Nanobody designs against a PaaI family thioesterase from Candidatus Lokiarchaeota

Target sequence: MSQKFFQDLWPEELSYCFGCGRNNKDGLQIKSYWEGDESLCIWTPKEYLKAGKDILCGGIVATIIDCHCLNTAIAVAYKRETRELGTEPFIPYATGSLRMELKKPIPIQKPIILKAKVDQIQDKKIIVSCLLFSDNILCAKGEIIALRVSKDFWKQ

Starting nanobody, numbered sequentially like the target rather than by an antibody scheme: QVQLVESGGGLVQAGGSLRLSCAASGSISRFLIMGWYRQAPGKQREVVATSIGRFYTHYADSVKGRFTISRDNDKNTVDLQMNNLKPEDTADYYCRATRLGTEEQLVDYWGQGTQVTVSS

Here is the predicted structure of the unmutated complex.
């Protein structure tokens, strides 16, 4: 196994995101990787993340879509520069827009599958779409507009 | 076009072992999900073990520690090693495979099943 998850390749000091930071022990710590031309994240929501009796909170859905898609955008940015993910200098992107459609309830304590792909690359923008499945049912759709930002953006 | 073919079922005494195998034939696609389900007479079909992508496996509580799922993505095969078998493991065992379709769909395939009988 020669490839690591996208999140494992972030600079250590930038690895504290609630959704995907590998150093945030209180966070969700989702992990993303390439499967062909698309990215995957398989993740099981724990019970304390529920909104109703057995349904995943919609805000958590937004969080994992955001993080998975942003990480996909950064991974593609590295590919476009013919660079290995994780090499210096870091290519910083931030989420400029998140759109999400919640189609069906997502059960707690069952695995979900996020599948994302890059739809467009325009100068400093990378547009990523994402599908979320649970029990082989499409439960949510998302779209992120990722924006290239200055290297000092995340130091504030 | 895609067919899943199970093998390895049979009669075994309690405490014994069996290895089930499932191979996909037809047009080659990589499957996102491969797994094993079972159905005992008069009961609902239930999940036994699933493998999702490269790194995720899940087992039903009743088989944890006794059953091991393994897959070979290049051959599109999934196996279920069943150890320390009990009479309550008696069921028809079904292979399931799910591939990514275009855009918003997953495409499911089911095998015809293989019978496992565990005698006391």
């Amino acid at each position: 196994m020669s490839q690591k998850f996208f999140q494992d390749l972030w600079p250590e000091e930038l690895s504290y995101c609630f959704g995907c930071g590998r150093n945030n022990k209180d966070g969700l710590q989702i992990k993303s990787y390439w499967e062909g031309d698309e990215s995957l994240c398989i993740w099981t929501p724990k019970e304390y993340l529920k909104a109703g009796k057995d349904i995943l909170c919609g805000g958590i859905v937004a969080t994992i879509i955001d993080c998975h898609c942003l990480n996909t955008a950064i991974a593609v940015a590295y590919k476009r520069e013919t660079r290995e993910l994780g090499t210096e200098p870091f290519i910083p992107y931030a989420t400029g827009s998140l759109r999400m459609e919640l189609k069906k309830p997502i059960p707690i304590q069952k695995p979900i599958i996020l599948k994302a792909k890059v739809d467009q690359i325009q100068d400093k923008k990378i547009i990523v779409s994402c599908l979320l499945f649970s029990d082989n049912i499409l439960c949510a759709k998302g779209e992120i507009i990722a924006l290239r930002v200055s290297k000092d953006f995340w130091k504030q | 076009q895609v067919q899943l073919v199970e093998s390895g079922g049979g009669l075994v005494q309690a405490g014994g072992s069996l290895r089930l195998s499932c191979a996909a034939s037809g047009s080659i696609s990589r499957f996102l999900i491969m797994g094993w389900y079972r159905q005992a007479p008069g009961k609902q079909r239930e999940v036994v073990a699933t493998s999702i992508g490269r790194f995720y496996t899940h087992y039903a509580d009743s088989v944890k520690g006794r059953f091991t799922i393994s897959r070979d993505n290049d051959k599109n095969t999934v196996d279920l090693q069943m150890n320390n078998l009990k009479p309550e493991d008696t069921a028809d065992y079904y292979c399931r495979a799910t591939r990514l379709g275009t855009e918003e769909q997953l495409v499911d395939y089911w095998g015809q099943g293989t019978q496992v009988t565990v005698s006391s």

All structures here are computed, so every effect on binding is a prediction and not a measurement.

Design 1. In the binder's CDR2, F55 rests against the target's F5 and Y33. What happens to binding when the binder carries F55→N? Result: Binding probably improves, by a large margin. N55 keeps the contact with F5 but leaves Y33. The binder's R54 gains a hydrogen bond to the backbone of target Q3, while losing one to the W34 backbone and its salt bridge with E35. The binder's Y56 also loses its hydrogen bond to target T44. These trades do not readily explain the gain, though a smaller, polar residue may let the loop settle more comfortably. This design becomes the template, the best so far and the base for the next change.

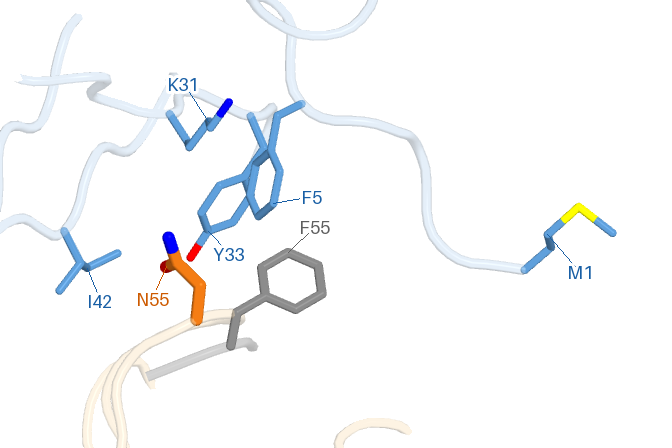
F55→N beside target F5, K31, Y33 and I42, with the old side chain in gray, the new one in orange and target residues in blue. Here and below, any dashes link polar atoms that lie close in one sampled model; the description keeps to bonds found in a majority of the models.

Design 2. The binder's E103, in CDR3, only grazes target K115 and L131. What does E103→W do to affinity for the target? Result: It raises the predicted affinity. W103 lies across the strand residues E38, K115, A116, K117, S129, C130 and L131, and its backbone forms a hydrogen bond with K115. The broad indole ring probably covers surface that glutamate leaves open, including the greasy stems of the lysines. W103 joins N55 in the template.

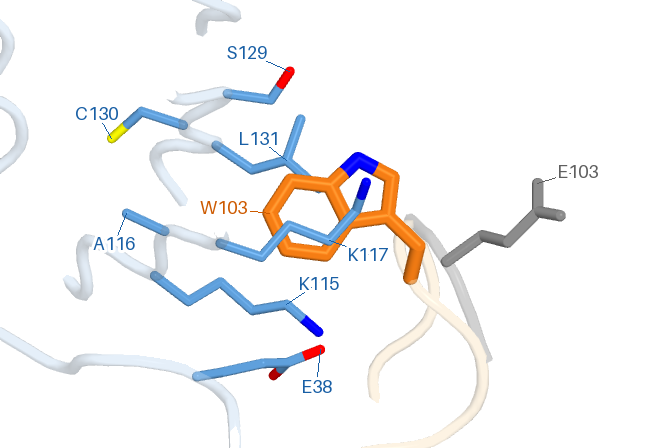
E103→W with target E38, K115, A116, K117, S129, C130 and L131.

Design 3. Further along CDR3, L106 sits against target F133 and N136. Is the interaction likely to be reinforced by L106→R? Result: No, it is likely undermined, and severely. R106 still touches N136 and donates a hydrogen bond to the target's D135 backbone, but it leaves F133, which the binder's L100 now meets. Meanwhile W103 loses its hold on target E38 and K115, backbone hydrogen bond included. Putting a charge in place of a hydrophobic contact seems to unsettle the wider loop. The template keeps L106.

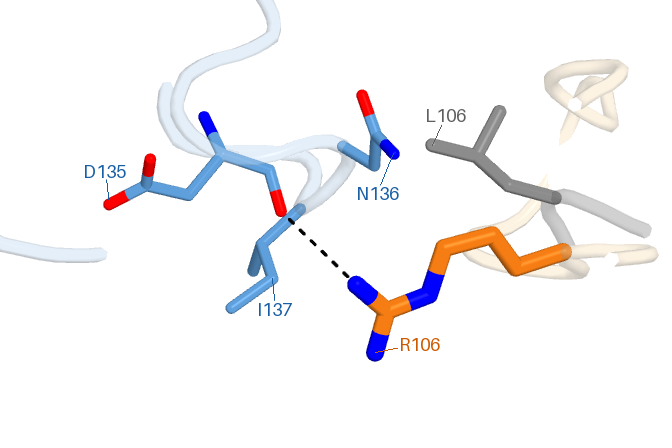
L106→R with target D135, N136 and I137, the old binder laid onto the new pose.

Design 4. The binder's W103 spans the target's strands from E38 to L131. How does binding respond to W103→S? Result: Binding probably deteriorates. S103 merely brushes target K115, and the backbone hydrogen bond is gone. Serine is presumably too short to cover the patch, so W103 stays.

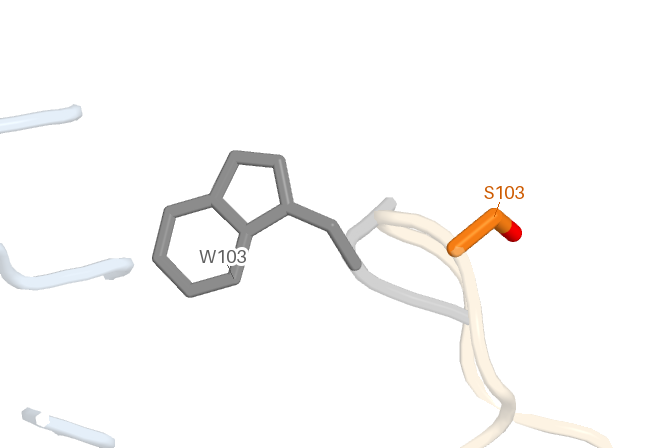
W103→S, the old binder laid onto the new pose, with no target residue near enough to draw.

Design 5. In CDR3, E104 leans on target L131 and forms a salt bridge with K141. What does E104→S do to affinity? Result: It is predicted to lower it. S104 makes only glancing contact with target L131 and F133. In CDR2, R54, Y56 and H58 pick up contacts with target Q3, T44 and P111 respectively, while N55 leaves F5. The likeliest cause of the decline is that serine has neither the reach nor the charge to pair with K141. The template retains E104.

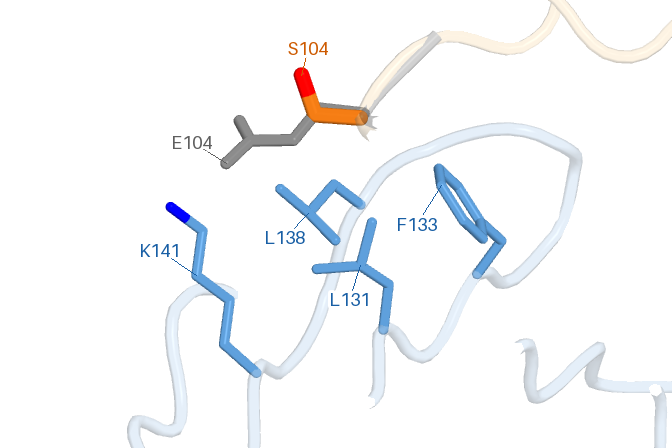
E104→S with target L131, F133, L138 and K141.

Design 6. The binder's R54, in CDR2, lies against target Y33 and bonds to it through its own backbone. Is R54→G likely to strengthen the interaction? Result: No, it likely weakens it greatly. G54 makes no lasting contact, and its neighbours suffer too: I52 leaves target I113 and N55 leaves F5. New contacts from binder L32 to target L40 and from H58 to P111 do not compensate, nor does a salt bridge from binder R96 to target D135. Glycine can still form backbone hydrogen bonds, so the missing side chain and added flexibility probably keep the loop from holding its place. R54 stays.

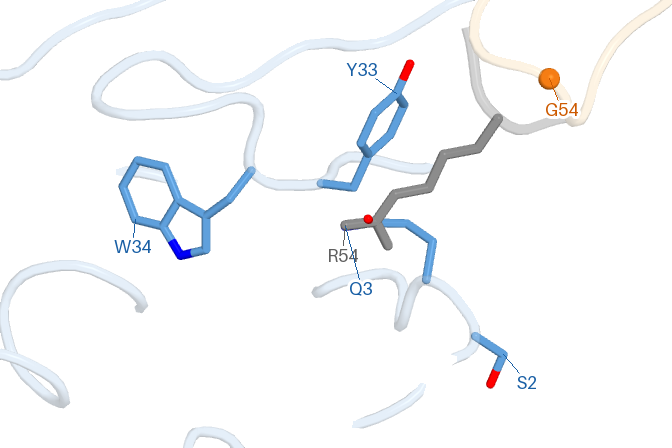
R54→G with target S2, Q3, Y33 and W34.

Design 7. The binder's I52, also in CDR2, nestles against a hydrophobic patch of target I42, P111 and I113. What happens to binding with I52→W? Result: It probably gets worse. W52 touches the same residues, so its bulk reaches no new partner. Binder Y56 gains a hydrogen bond to target T44, and the T102 backbone gains one to K115, but R54 loses its backbone bond to Y33. The larger ring may push CDR2 out of position. The template keeps I52.

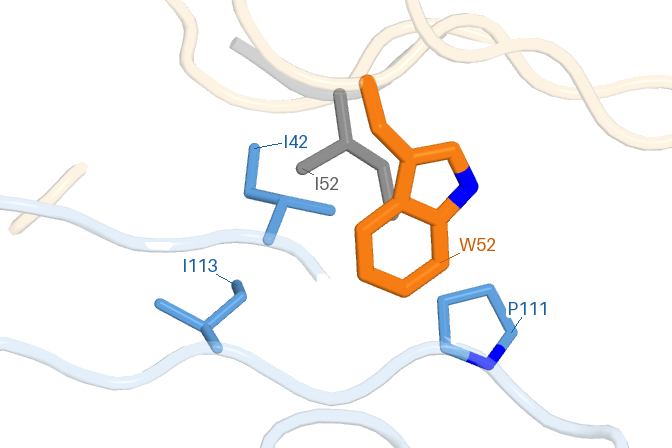
I52→W with target I42, P111 and I113.

Design 8. Back in CDR3, W103 covers the strand surface around target K115 and L131. What does W103→I do to affinity? Result: It lowers the predicted affinity sharply. I103 only skims K115 and L131, without the backbone hydrogen bond. Since glutamate, serine and isoleucine all fall short of tryptophan, the site appears to reward a wide, flat ring more than hydrophobicity alone. The contacts do not show why isoleucine costs more than serine. W103 remains.

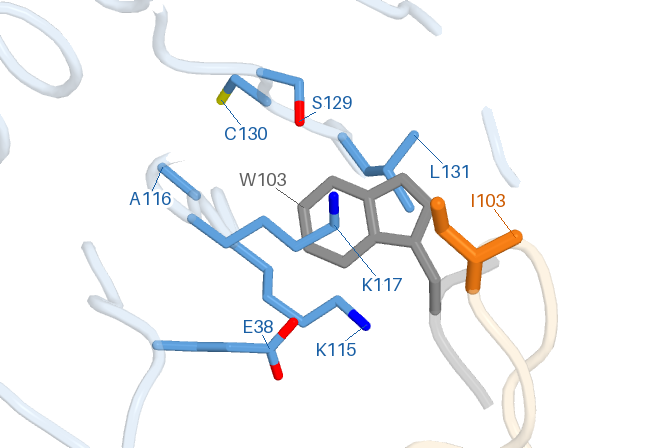
W103→I with target E38, K115, A116, K117, S129, C130 and L131.

Design 9. In the template, L100 of CDR3 makes only faint contact with target E35, E38 and K115. Is the interaction likely to be reinforced by L100→F? Result: Yes, it is likely reinforced. F100 settles against target K115 and F133. An aromatic ring can lie along a lysine side chain and meet another ring, which plausibly turns a loose contact into a snug one. F100 enters the template alongside N55 and W103.

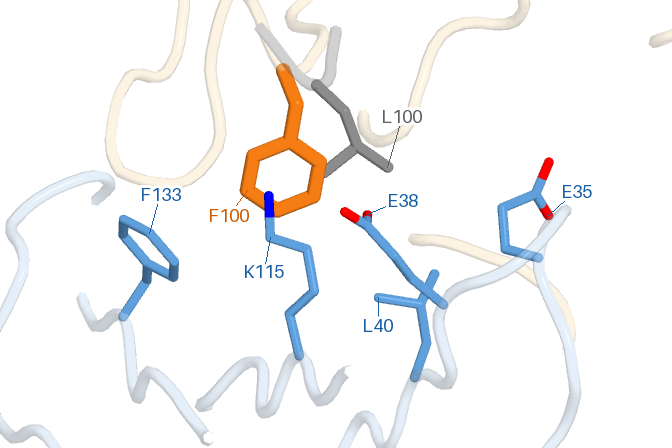
L100→F with target E35, E38, L40, K115 and F133.

Design 10. The binder's L32, in CDR1, presses on target I113. What becomes of binding when the binder carries L32→D? Result: Binding probably deteriorates badly. The binder can no longer be placed reliably on the target, so no new contacts can be described. Burying a carboxylate against isoleucine would strip away its water without offering a polar partner, which may explain the result. L32 is kept.

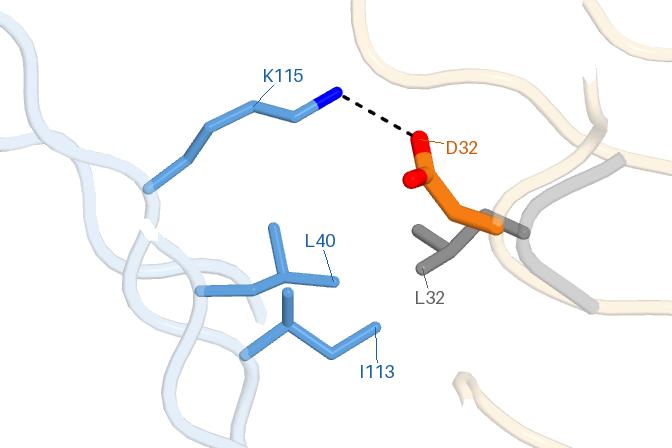
L32→D with target L40, I113 and K115.

Design 11. The binder's Q105, in CDR3, has no consistent contact with the target. What does Q105→I do to affinity? Result: It leaves the predicted affinity about the same. I105 does not engage the target either, so its added hydrophobicity presumably has nothing to act on. The template stays with Q105.

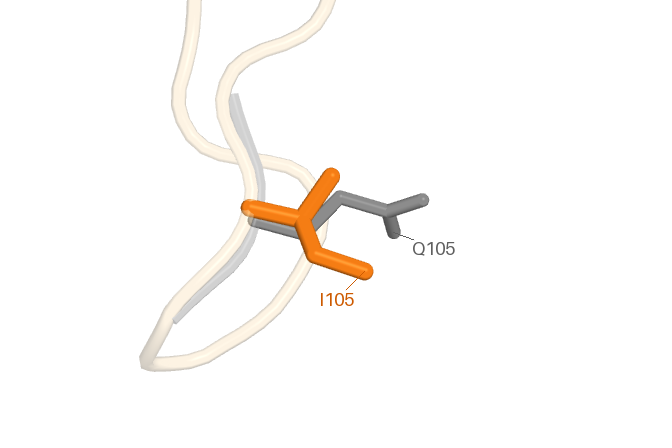
Q105→I, with no target residue near enough to draw.

Design 12. In CDR2, N55 touches target F5. Is N55→V likely to reinforce the interaction? Result: No, it is likely undermined to a large degree. V55 reaches target Y33 and I42 as well as F5, but binder R54 loses both its side-chain contact and its backbone bond with Y33. Valine and the original phenylalanine both touch Y33, and both fare much worse than asparagine. A hydrophobic group here may crowd that spot, or asparagine may better suit the bend of the loop. N55 stays.

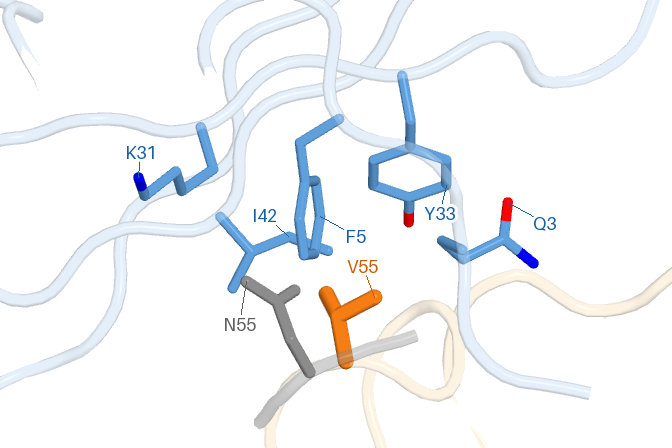
N55→V with target Q3, F5, K31, Y33 and I42.

Design 13. The binder's V107, in CDR3, makes no regular contact with the target. What happens to binding with V107→I? Result: Binding probably stays level. I107 also remains clear of the target, and a new contact between binder F100 and target L40 brings no evident benefit. So modest a change away from the contact surface seems to matter little. The template keeps V107.

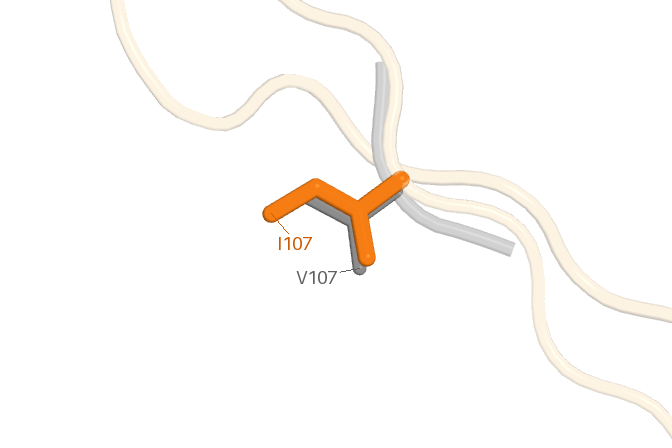
V107→I, with no target residue near enough to draw.

Design 14. In the template that now carries F100, binder R54 rests against target Q3 and Y33 and forms hydrogen bonds with both. What does R54→G do to affinity in this setting? Result: It is predicted to lower it greatly, as in design 6. G54 has no stable partner, and N55 again leaves target F5. Binder Y56, H58 and F100 gain contacts with target T44, P111 and L40 respectively, without making up the loss. The repeat supports the idea that R54 anchors CDR2, and it is retained.

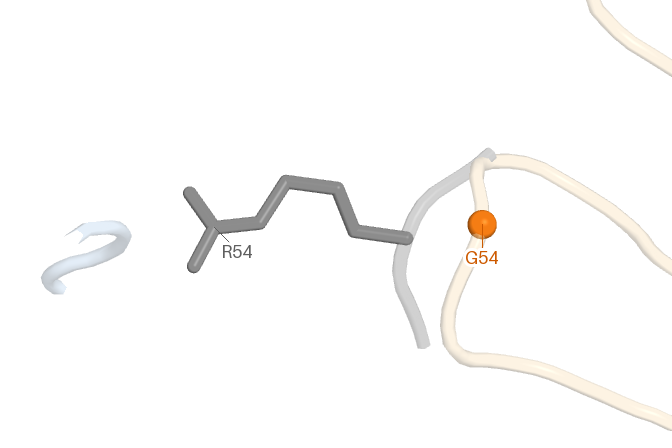
R54→G, the old binder laid onto the new pose, with no target residue near enough to draw.

Design 15. The binder's F100 lies against target K115 and F133. Is the interaction likely to be reinforced by F100→W? Result: No, it is likely left about as it is. W100 keeps those contacts and extends to target I113. Either ring seems to provide what leucine lacks, with no clear return on the extra size. The template keeps F100.

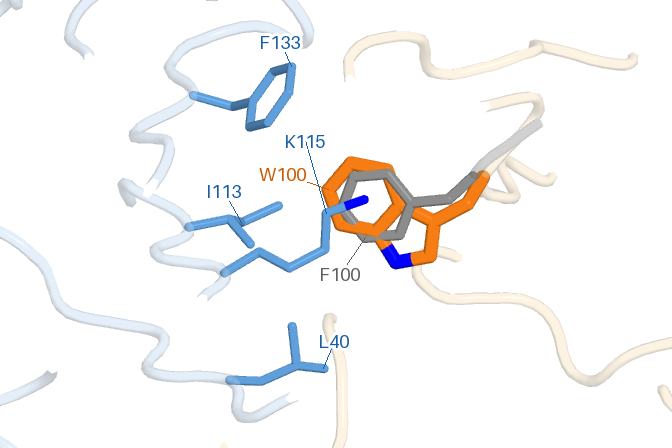
F100→W with target L40, I113, K115 and F133.

The best design overall is design 9, which carries F55→N, E103→W and L100→F and is predicted to bind far better than the starting nanobody, with a confidently modelled interface.

Its sequence: QVQLVESGGGLVQAGGSLRLSCAASGSISRFLIMGWYRQAPGKQREVVATSIGRNYTHYADSVKGRFTISRDNDKNTVDLQMNNLKPEDTADYYCRATRFGTWEQLVDYWGQGTQVTVSS

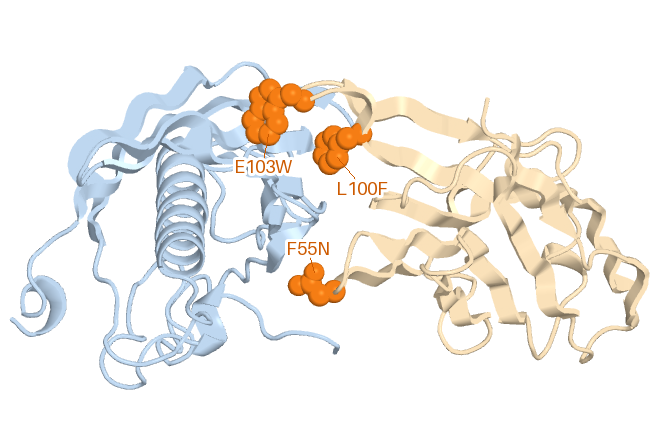
The whole final complex, with the target in pale blue, the binder in pale orange and the side chains that differ from the start as orange spheres.

What does this target want from a binder? The predictions favor aromatic rings in CDR3 laid over the target's strands: tryptophan at binder position 103 for the patch around K115 and L131, and phenylalanine or tryptophan at 100 for K115 and F133. Beside them, they favor an acidic E104 that reaches target K141 and a hydrophobic L106 against F133.

In CDR1 and CDR2, the predictions favor medium-sized aliphatic side chains, with L32 on target I113 and I52 on I42, P111 and I113. They also favor R54 against target Q3 and Y33, next to a small, polar N55 at F5. Binder R30, I33, Y56 and D108 contact the target in the final model too, but their importance is untested.

The changes to avoid, by these predictions, are a charge in place of L32 or L106, extra bulk at 52, a hydrophobic residue at 55, and smaller side chains at 54, 103 or 104. Isoleucine at 105 or 107 makes little difference. Added contacts do not guarantee a better design, especially when a neighbour such as R54 or W103 loses its hold in exchange.